# Side-chain replacements in a minibinder against a Nocardioides universal stress protein

This site on a universal stress protein from Nocardioides posed a mixed chemical problem. A strand offered backbone hydrogen bonds, while the helix and loops beside it interspersed hydrophobic side chains with charged ones. An 81-residue minibinder had to cover the greasy groups without depriving polar groups of partners. Every structure and outcome here was computed, and none was measured in a laboratory.

Target sequence: MTILCAYIPGPLGQQVLDESVAEAQRRDTSLTVLNTTRGDTAVDEHFLSAEQADHLKSQLTDQGLEVTVRNHVAKGRISDEIVDQAQELAAELIVIGVRHRTPVGKFLLGSTAQEVILDATCPVLTVKTARQTT

Starting binder: ELILLIKDLDDDDRFLVNPGNYKEEAFKKPFSEEEFLEIVKEELPDYKITDSRKVERKGKNYLILIVIYEGEEYLFIARIR

Modelled complex:
């Protein structure tokens, strides 16, 4: 069984990854880090390069995790790719991020998270990312 | 067909959605929107809706509510007619 982390590089994605690592350790299971983007430009800042993916895999493996890093350009909706990968891997958990609305502090259920929640056949752990106001 | 009730959002900035419970509690007939709102009203008197969405996904209609009740956030998802 594996935990599927829907990962985007950057501080918000790191919060999601940290929660995914903690869950994998608590459950004593493997971790699959999935980076899915539209990838429609050569400079997509949310896309992991092969070097970045290898570095991430090495860092997580050094922590004692059994880790796979997958980097994929979605052919359609990002949510469909996440759900399809979770089903292919027989994932026991999907971990995704949701963002706070600025200054009122309420979270925003974005379309990707909403669609994953509605379509997933395994549990979905949502992670509210830290507010920018501190 | 099915009701997904996600109780209050955790104070630790995360919450778990479990479709297994959703599938095990499957109903044969979707709610009307009015029926669902009455269920929410009975569970959480004096709630405040902060987000409401009607969503069609793969031929099924859903109502998604985020409410505040007694300072806590709740997420409700129901399949509707």
């Amino acid at each position: 069984m594996t935990i599927l982390c829907a990962y985007i590089p950057g501080p918000l994605g790191q919060q999601v990854l940290d929660e995914s690592v903690a869950e994998a350790q608590r459950r004593d299971t493997s971790l699959t880090v999935l980076n899915t983007t539209r990838g429609d430009t050569a400079v997509d800042e949310h896309f992991l390069s092969a070097e970045q993916a290898d570095h991430l895999k090495s860092q997580l493996t050094d922590q004692g995790l059994e880790v796979t890093v997958r980097n994929h350009v979605a052919k359609g909706r990002i949510s469909d790719e996440i759900v399809d990968q979770a089903q292919e891997l027989a994932a026991e958990l999907i971990v995704i991020g949701v963002r706070h609305r600025t200054p009122v502090g309420k979270f925003l259920l974005g379309s990707t998270a909403q669609e994953v929640i509605l379509d997933a056949t395994c549990p979905v752990l949502t992670v509210k990312t830290a507010r920018q106001t501190t | 067909e099915l009701i997904l009730l996600i109780k209050d959002l955790d104070d630790d900035d995360r919450f778990l959605v479990n479709p297994g419970n959703y599938k095990e509690e499957a109903f044969k007939k979707p709610f009307s929107e009015e029926e669902f709102l009455e269920i929410v009203k009975e569970e959480l008197p004096d709630y405040k809706i902060t987000d409401s969405r009607k969503v069609e996904r793969k031929g099924k209609n859903y109502l998604i509510l985020i409410v505040i009740y007694e300072g806590e956030e709740y997420l409700f998802i129901a399949r509707i007619r």

At the start, the binder's second strand paired with the target backbone around Val124 and Thr126, while its third and fourth strands faced the target helix bearing Gln114 and Leu118. Each candidate was made from the running best and compared with it. All replacements were in the binder.

## p.Leu4Lys/p.Asp13Asn/p.Ile64Asp

Leu4 had no steady target contact, Asp13 made a backbone hydrogen bond with target Lys128, and Ile64 packed against target Gln114 and Leu118. Binding-wise, the candidate was predicted to be severely impaired, with no reliable placement on the target. Burying a carboxylate beside a leucine probably cost the most, although the replacements were not tested separately.

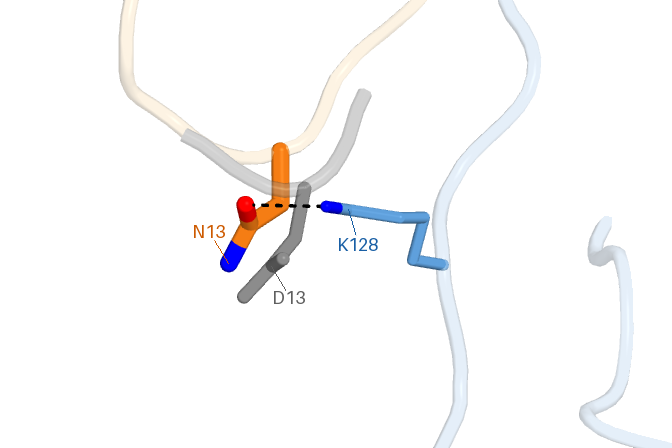
The p.Asp13Asn replacement near target Lys128, with the old side chain gray, the new one orange and target residues blue. In every panel, a dashed line is a polar contact in that particular model; only those that persist from model to model count as bonds in the text.

## p.Ile64Phe

Ile64, on the fourth strand, rested against target Gln114 and Leu118. Bearing phenylalanine there, the binder was predicted to bind more strongly, and it became the running best. The ring kept those contacts and also reached target Leu109 and Ile117, apparently filling a hydrophobic hollow more completely. Binder Lys23, Phe27 and Val55 gained contacts too, while Arg53 lost its hydrogen bond to target Gln114.

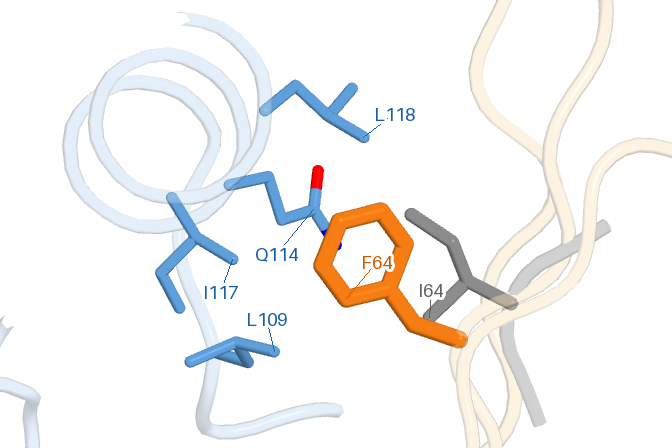
The p.Ile64Phe replacement with target Leu109, Gln114, Ile117 and Leu118.

## p.Tyr22Gly/p.Phe64Tyr

Tyr22, in the binder's first helix, hydrogen-bonded to the backbone of target Ile117, and Phe64 occupied the hollow. The candidate was expected to associate far less readily than the running best, and its position was uncertain. Glycine may have loosened the helix, or the added hydroxyl may have been buried without a partner.

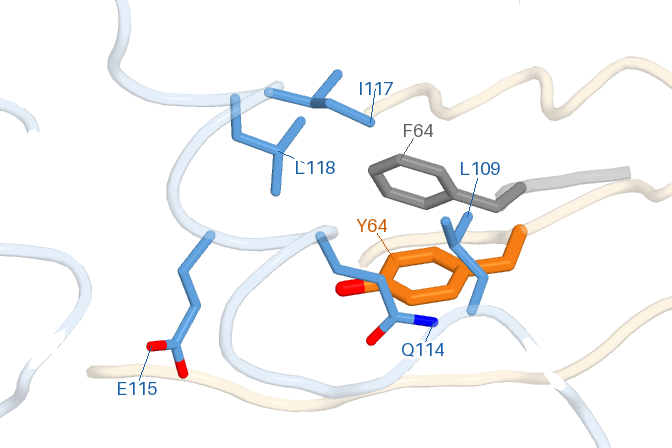
The p.Phe64Tyr replacement, laid onto the earlier pose, with target Leu109, Gln114, Ile117 and Leu118.

## p.Lys23Trp/p.Ser52Ala/p.Phe64Gly

Lys23 hydrogen-bonded to the backbone of target Leu118, Asp119 and Ala120, Ser52 had no steady contact, and Phe64 filled the hollow. Predicted binding was greatly impaired, and no dependable complex emerged. Glycine presumably left the hollow empty, though the bulky tryptophan may have shared the blame.

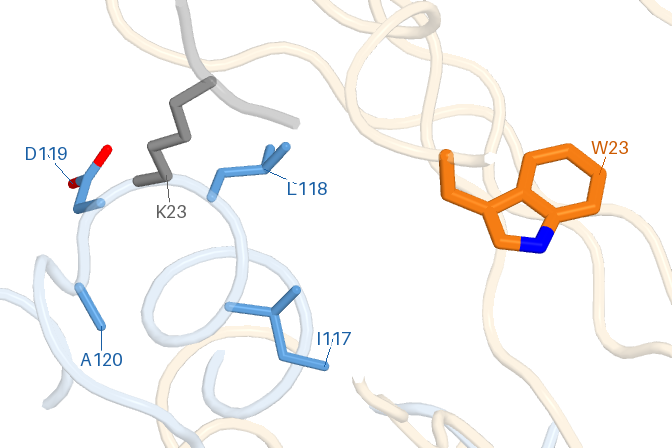
The p.Lys23Trp replacement, laid onto the earlier pose, with target Ile117, Leu118, Asp119 and Ala120.

## p.Pro19Arg/p.Tyr62Leu

Pro19 nestled against target Thr121, Cys122 and Pro123, and Tyr62 lay on target Leu118. With both replacements, the binder was predicted to bind much less strongly and could not be placed with confidence. A long, charged arginine probably fitted proline's snug position poorly, and leucine offered less covering surface than an aromatic ring.

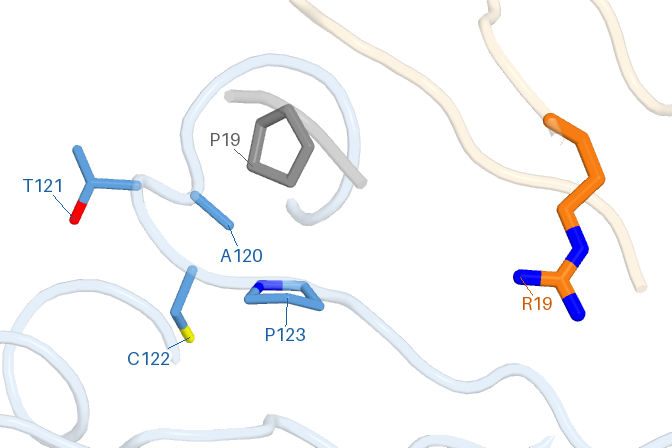
The p.Pro19Arg replacement, laid onto the earlier pose, with target Ala120, Thr121, Cys122 and Pro123.

## p.Ser52Thr

Ser52, on the third strand, made no lasting contact with the target. The threonine candidate was expected to associate about as readily as the running best, which was retained. Thr52 also stayed clear of the target, so its extra methyl group apparently had little to offer. Binder Phe27 slipped off target Leu118 without evident cost.

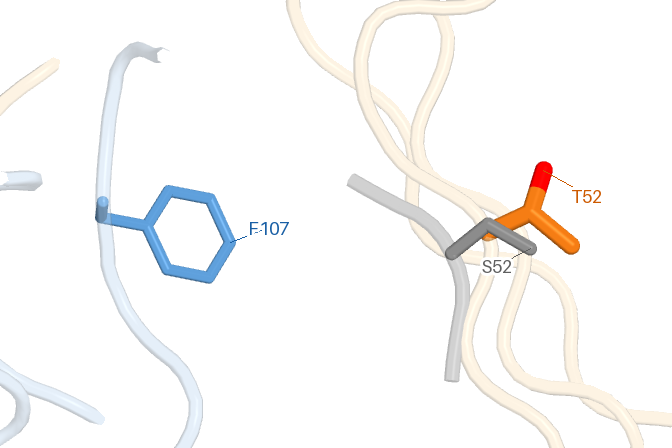
The p.Ser52Thr replacement near target Phe107.

## p.Phe15Tyr/p.Lys23Leu

Phe15 paired with and packed against target Thr126, while Lys23 bonded to the backbone at the end of the target helix. In the prediction, binding was impaired. Tyr15 kept the backbone bonds but packed on target Lys128 instead. Leu23, whose side chain cannot donate hydrogen bonds, lost contact, as did binder Phe27. Either replacement could have been responsible.

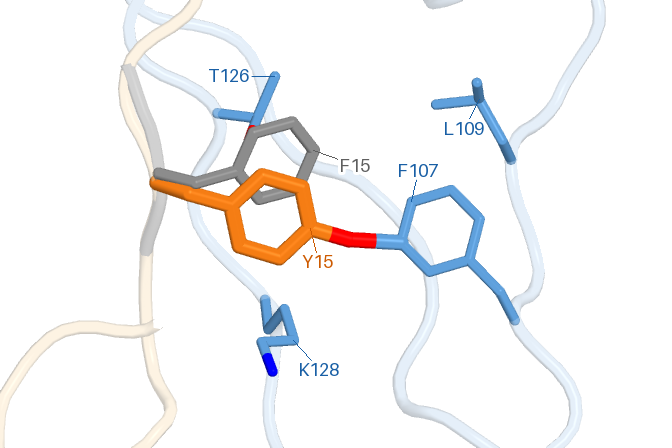
The p.Phe15Tyr replacement with target Phe107, Leu109, Thr126 and Lys128.

## p.Asp12Tyr/p.Arg14Val/p.Tyr22Arg

Asp12 grazed target Lys128 and Arg131, Arg14 formed salt bridges with target Glu19 and Glu23, and Tyr22 bonded to the backbone of target Ile117. Carrying these replacements, the binder was predicted to bind less strongly. It shifted on the target, none of the new side chains made steady contact, and binder Asp13 lost its backbone bond to target Lys128. Removing the charge that complemented the glutamates plausibly contributed.

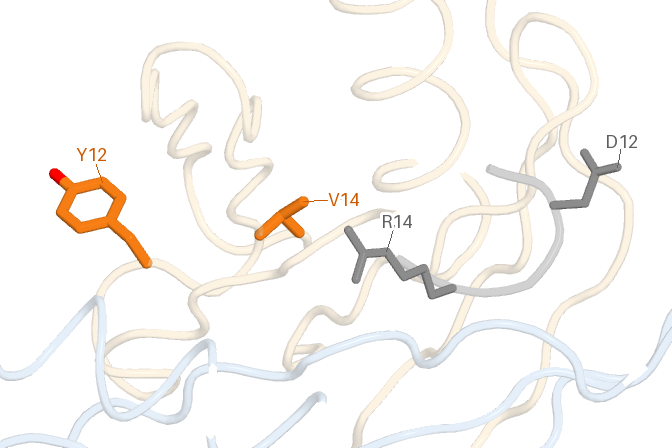
The p.Arg14Val and p.Asp12Tyr replacements, with the old binder laid onto the new pose and no target residue close enough to draw.

## p.Lys23Leu/p.Thr50Asp

Lys23 bonded to the end of the target helix, whereas Thr50 had no steady contact. This candidate was expected to associate less readily than the running best. Leu23 again lost the target, Asp50 only brushed target Gly105, and binder Pro19 and Val55 each lost some packing. Leucine at 23 had now accompanied two setbacks, making it a suspect, but it was never tested alone.

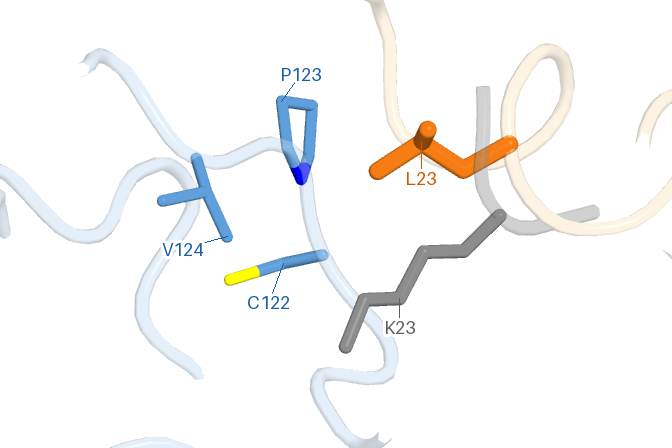
The p.Lys23Leu replacement, with the old binder laid onto the new pose, and target Cys122, Pro123 and Val124.

## p.Asn18Phe/p.Tyr62Glu

Asn18 made only glancing contact with target Pro123, and Tyr62 covered target Leu118. Binding-wise, the modelled candidate was badly impaired and found no convincing position. Glutamate likely made a poor cover for leucine, especially near the negatively charged target Asp119. The effect of Phe18 could not be separated out.

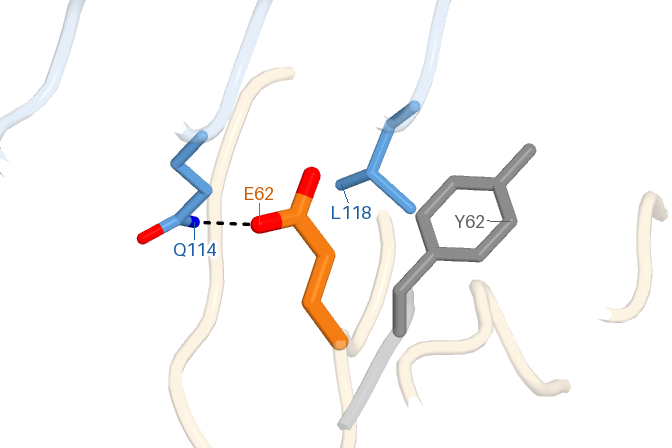
The p.Tyr62Glu replacement with target Gln114 and Leu118.

## p.Arg53Glu/p.Arg57His

Arg53 skimmed target Leu109 and Gln114. Arg57 formed salt bridges with target Asp80, Glu115 and Asp119, but sat near the like charge of target Arg77. Bearing both replacements, the binder was predicted to bind more strongly and became the running best. Glu53 hydrogen-bonded to target Gln114, His57 to target Arg77 and Asp119, and binder Lys58 gained a salt bridge with target Asp80. A largely neutral histidine may have relieved repulsion while serving neighbors of both charges.

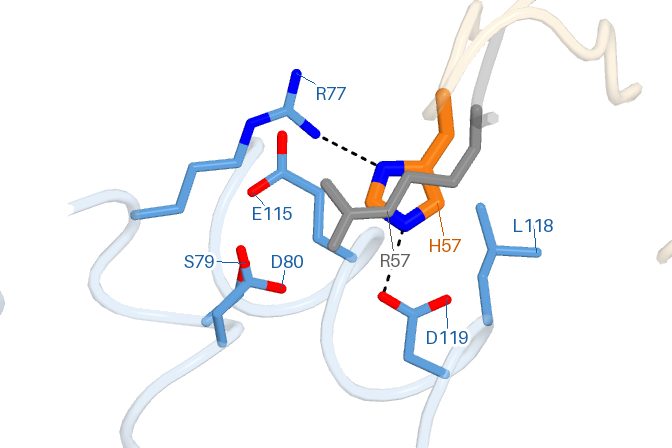
The p.Arg57His replacement with target Arg77, Asp80, Glu115, Leu118 and Asp119.

## p.Asp13Gly/p.Val17Ile

Asp13 packed on and backbone-bonded to target Lys128, while Val17 paired with target Val124 and touched target Ile117. The candidate was expected to associate more readily, and both replacements were carried forward. Gly13 made only light contact. Ile17 kept valine's contacts and added packing on target Val124, and binder Phe64 packed against target Ile117. The extra carbon probably tightened this hydrophobic cluster, although glycine's share was unknown.

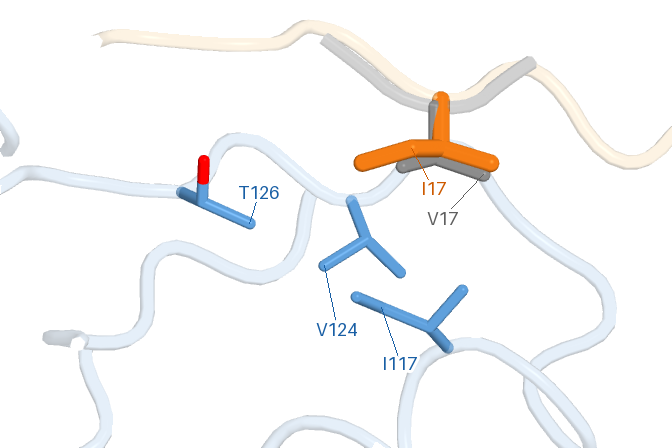
The p.Val17Ile replacement with target Ile117, Val124 and Thr126.

## p.Leu16Val/p.Asp51Tyr

Leu16 packed on target Leu125. Asp51 lay against target Lys106 and Phe107, hydrogen-bonding to the latter's backbone. Computed binding was impaired. Val16 still touched target Leu125, but Tyr51 exchanged aspartate's contacts for a hydrogen bond to target Gln114, and binder Phe64 lost target Ile117. Tyrosine was perhaps too long to reach the nearby backbone as a short polar side chain could.

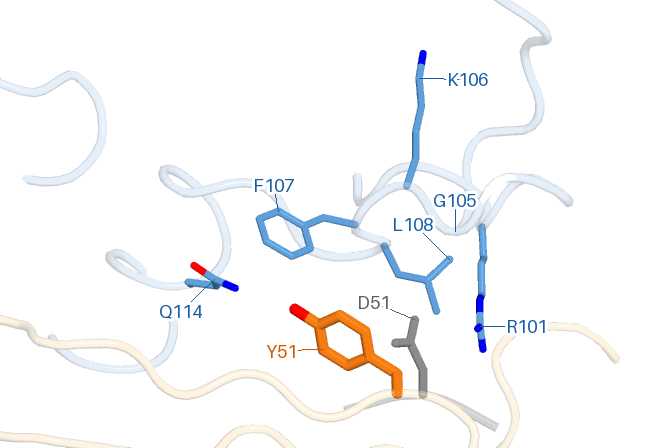
The p.Asp51Tyr replacement with target Lys106, Phe107, Leu108 and Gln114.

## p.Phe64Asn/p.Glu73Lys

Phe64 packed against target Leu109, Gln114, Ile117 and Leu118, while Glu73 had no steady contact in the running best. With these replacements, the binder was predicted to bind far less strongly. Asn64 made only a hydrogen bond to target Gln114, binder Glu53 lost its own bond to that residue, and Lys73 found no partner. A polar contact seemingly could not repay the lost hydrophobic packing.

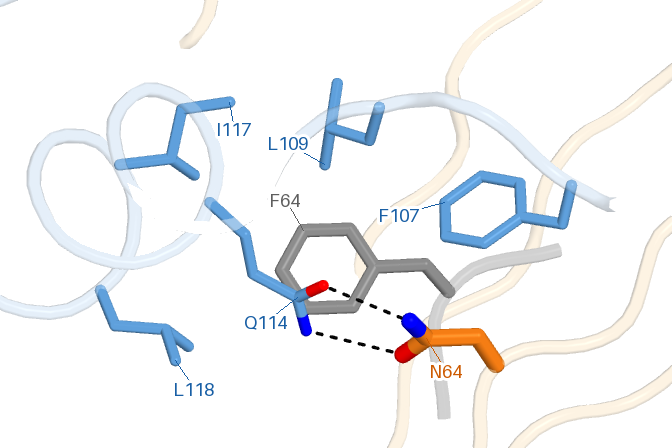
The p.Phe64Asn replacement with target Phe107, Leu109, Gln114, Ile117 and Leu118.

## p.Tyr22Ile/p.Lys23Arg/p.Tyr62Trp

Tyr22 by now lacked steady contact, Lys23 bonded to the backbone of target Ile117, Leu118 and Ala120, and Tyr62 lay on target Leu118. The candidate was expected to associate more readily and took over as the running best. Ile22 packed on target Ile117 and Leu118, and Trp62 stayed on that leucine. Arg23 made no steady contact, and binder Phe27 and Asp51 lost some. Better hydrophobic coverage may have outweighed these losses, so lysine's bonds appeared dispensable here.

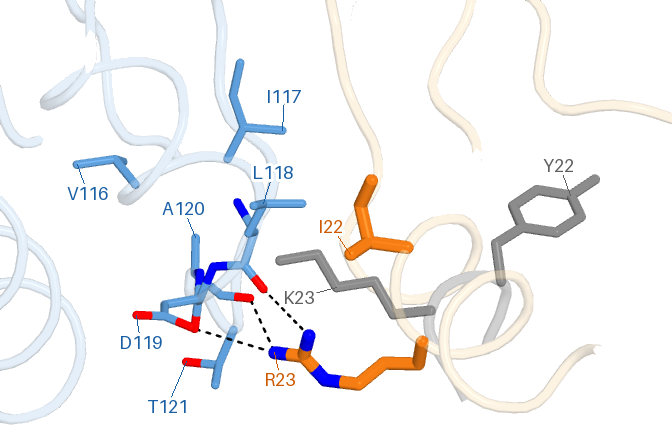
The p.Lys23Arg and p.Tyr22Ile replacements with target Ile117, Leu118, Asp119 and Ala120.

## p.Trp62Tyr

Trp62 packed on target Leu118, and this replacement restored the original tyrosine. Binding-wise, the candidate was predicted to be impaired, so tryptophan stayed. Tyr62 touched the same leucine, binder Asp51 and Lys58 gained polar contacts, and Gly13 lost a backbone bond to target Lys128. These contacts did not clearly explain the result, but the lone replacement showed a preference for tryptophan, perhaps for its broader ring system.

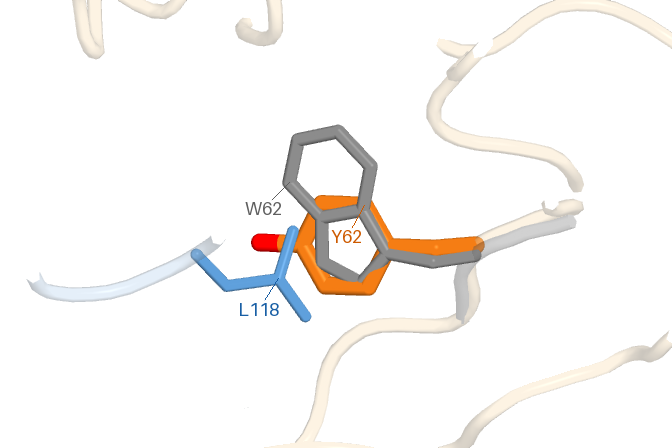
The p.Trp62Tyr replacement with target Leu118.

## p.Asp51Ser/p.Val55Ile/p.His57Asn

Asp51 packed on target Phe107, Val55 scarcely reached target Gln114, and His57 lay along target Glu115, Leu118 and Asp119, hydrogen-bonding to the aspartate. Bearing these replacements, the binder was predicted to bind more strongly, and all were kept. Ser51 bonded to the backbone of target Phe107, Ile55 packed on target Ser111, Gln114 and Glu115, and Asn57 bonded to target Arg77 and Asp119. Binder Glu53 gained bonds to the backbone of target Leu109 and Gly110. The third strand apparently fitted more closely, though no single replacement could be credited.

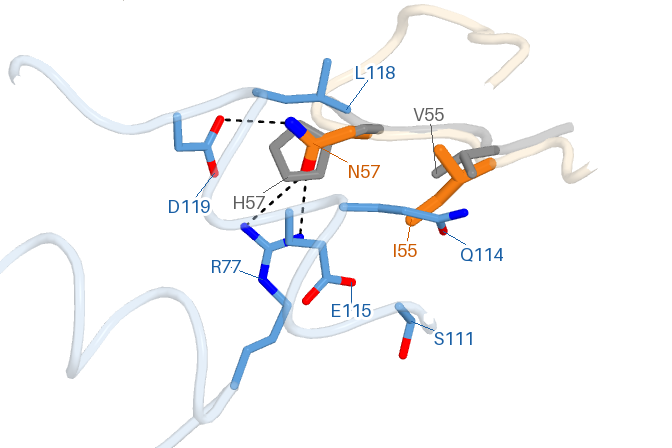
The p.His57Asn and p.Val55Ile replacements with target Arg77, Ser111, Gln114, Glu115, Leu118 and Asp119.

## The final design and what the target wanted

That last candidate was the best overall, with a confidently modelled interface and far better predicted binding than the start.

Final binder: ELILLIKDLDDDGRFLINPGNIREEAFKKPFSEEEFLEIVKEELPDYKITSSEKIENKGKNWLFLIVIYEGEEYLFIARIR

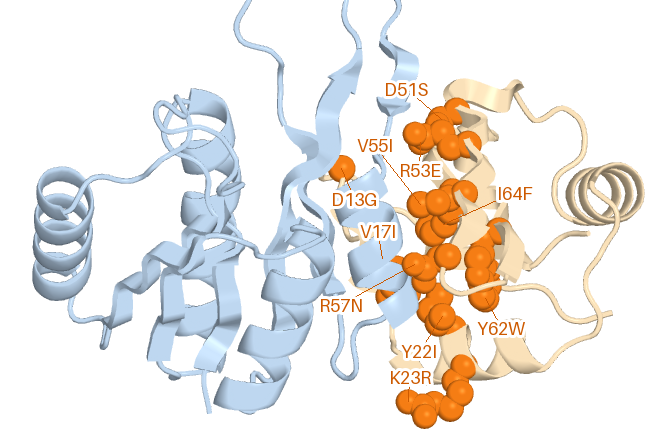
The final complex, with the target pale blue, the binder pale orange and side chains that differ from the start as orange spheres.

The predictions favored hydrophobic coverage of target Leu109, Ile117 and Leu118. Phenylalanine at binder position 64 and tryptophan at 62 had the clearest support, each from a single replacement. Isoleucines at 17, 22 and 55 extended the packing, though each arrived with other changes.

Around this core, the favored binder kept backbone pairing through positions 13, 15 and 17, Pro19 against target Thr121 to Pro123, and Arg14 facing target Glu19 and Glu23. It placed a short polar side chain at 51 and glutamate at 53 against the target backbone from Phe107 to Gly110, and a neutral hydrogen-bonding side chain at 57 between target Arg77 and Asp119.

The predictions argued most strongly against glycine or polar groups at 64, even tyrosine's hydroxyl, and against giving up the aromatic ring at 62. Arginine at 19, valine at 14, leucine at 23 and tyrosine at 51 also looked best avoided, although all of these warnings rested on candidates with several replacements.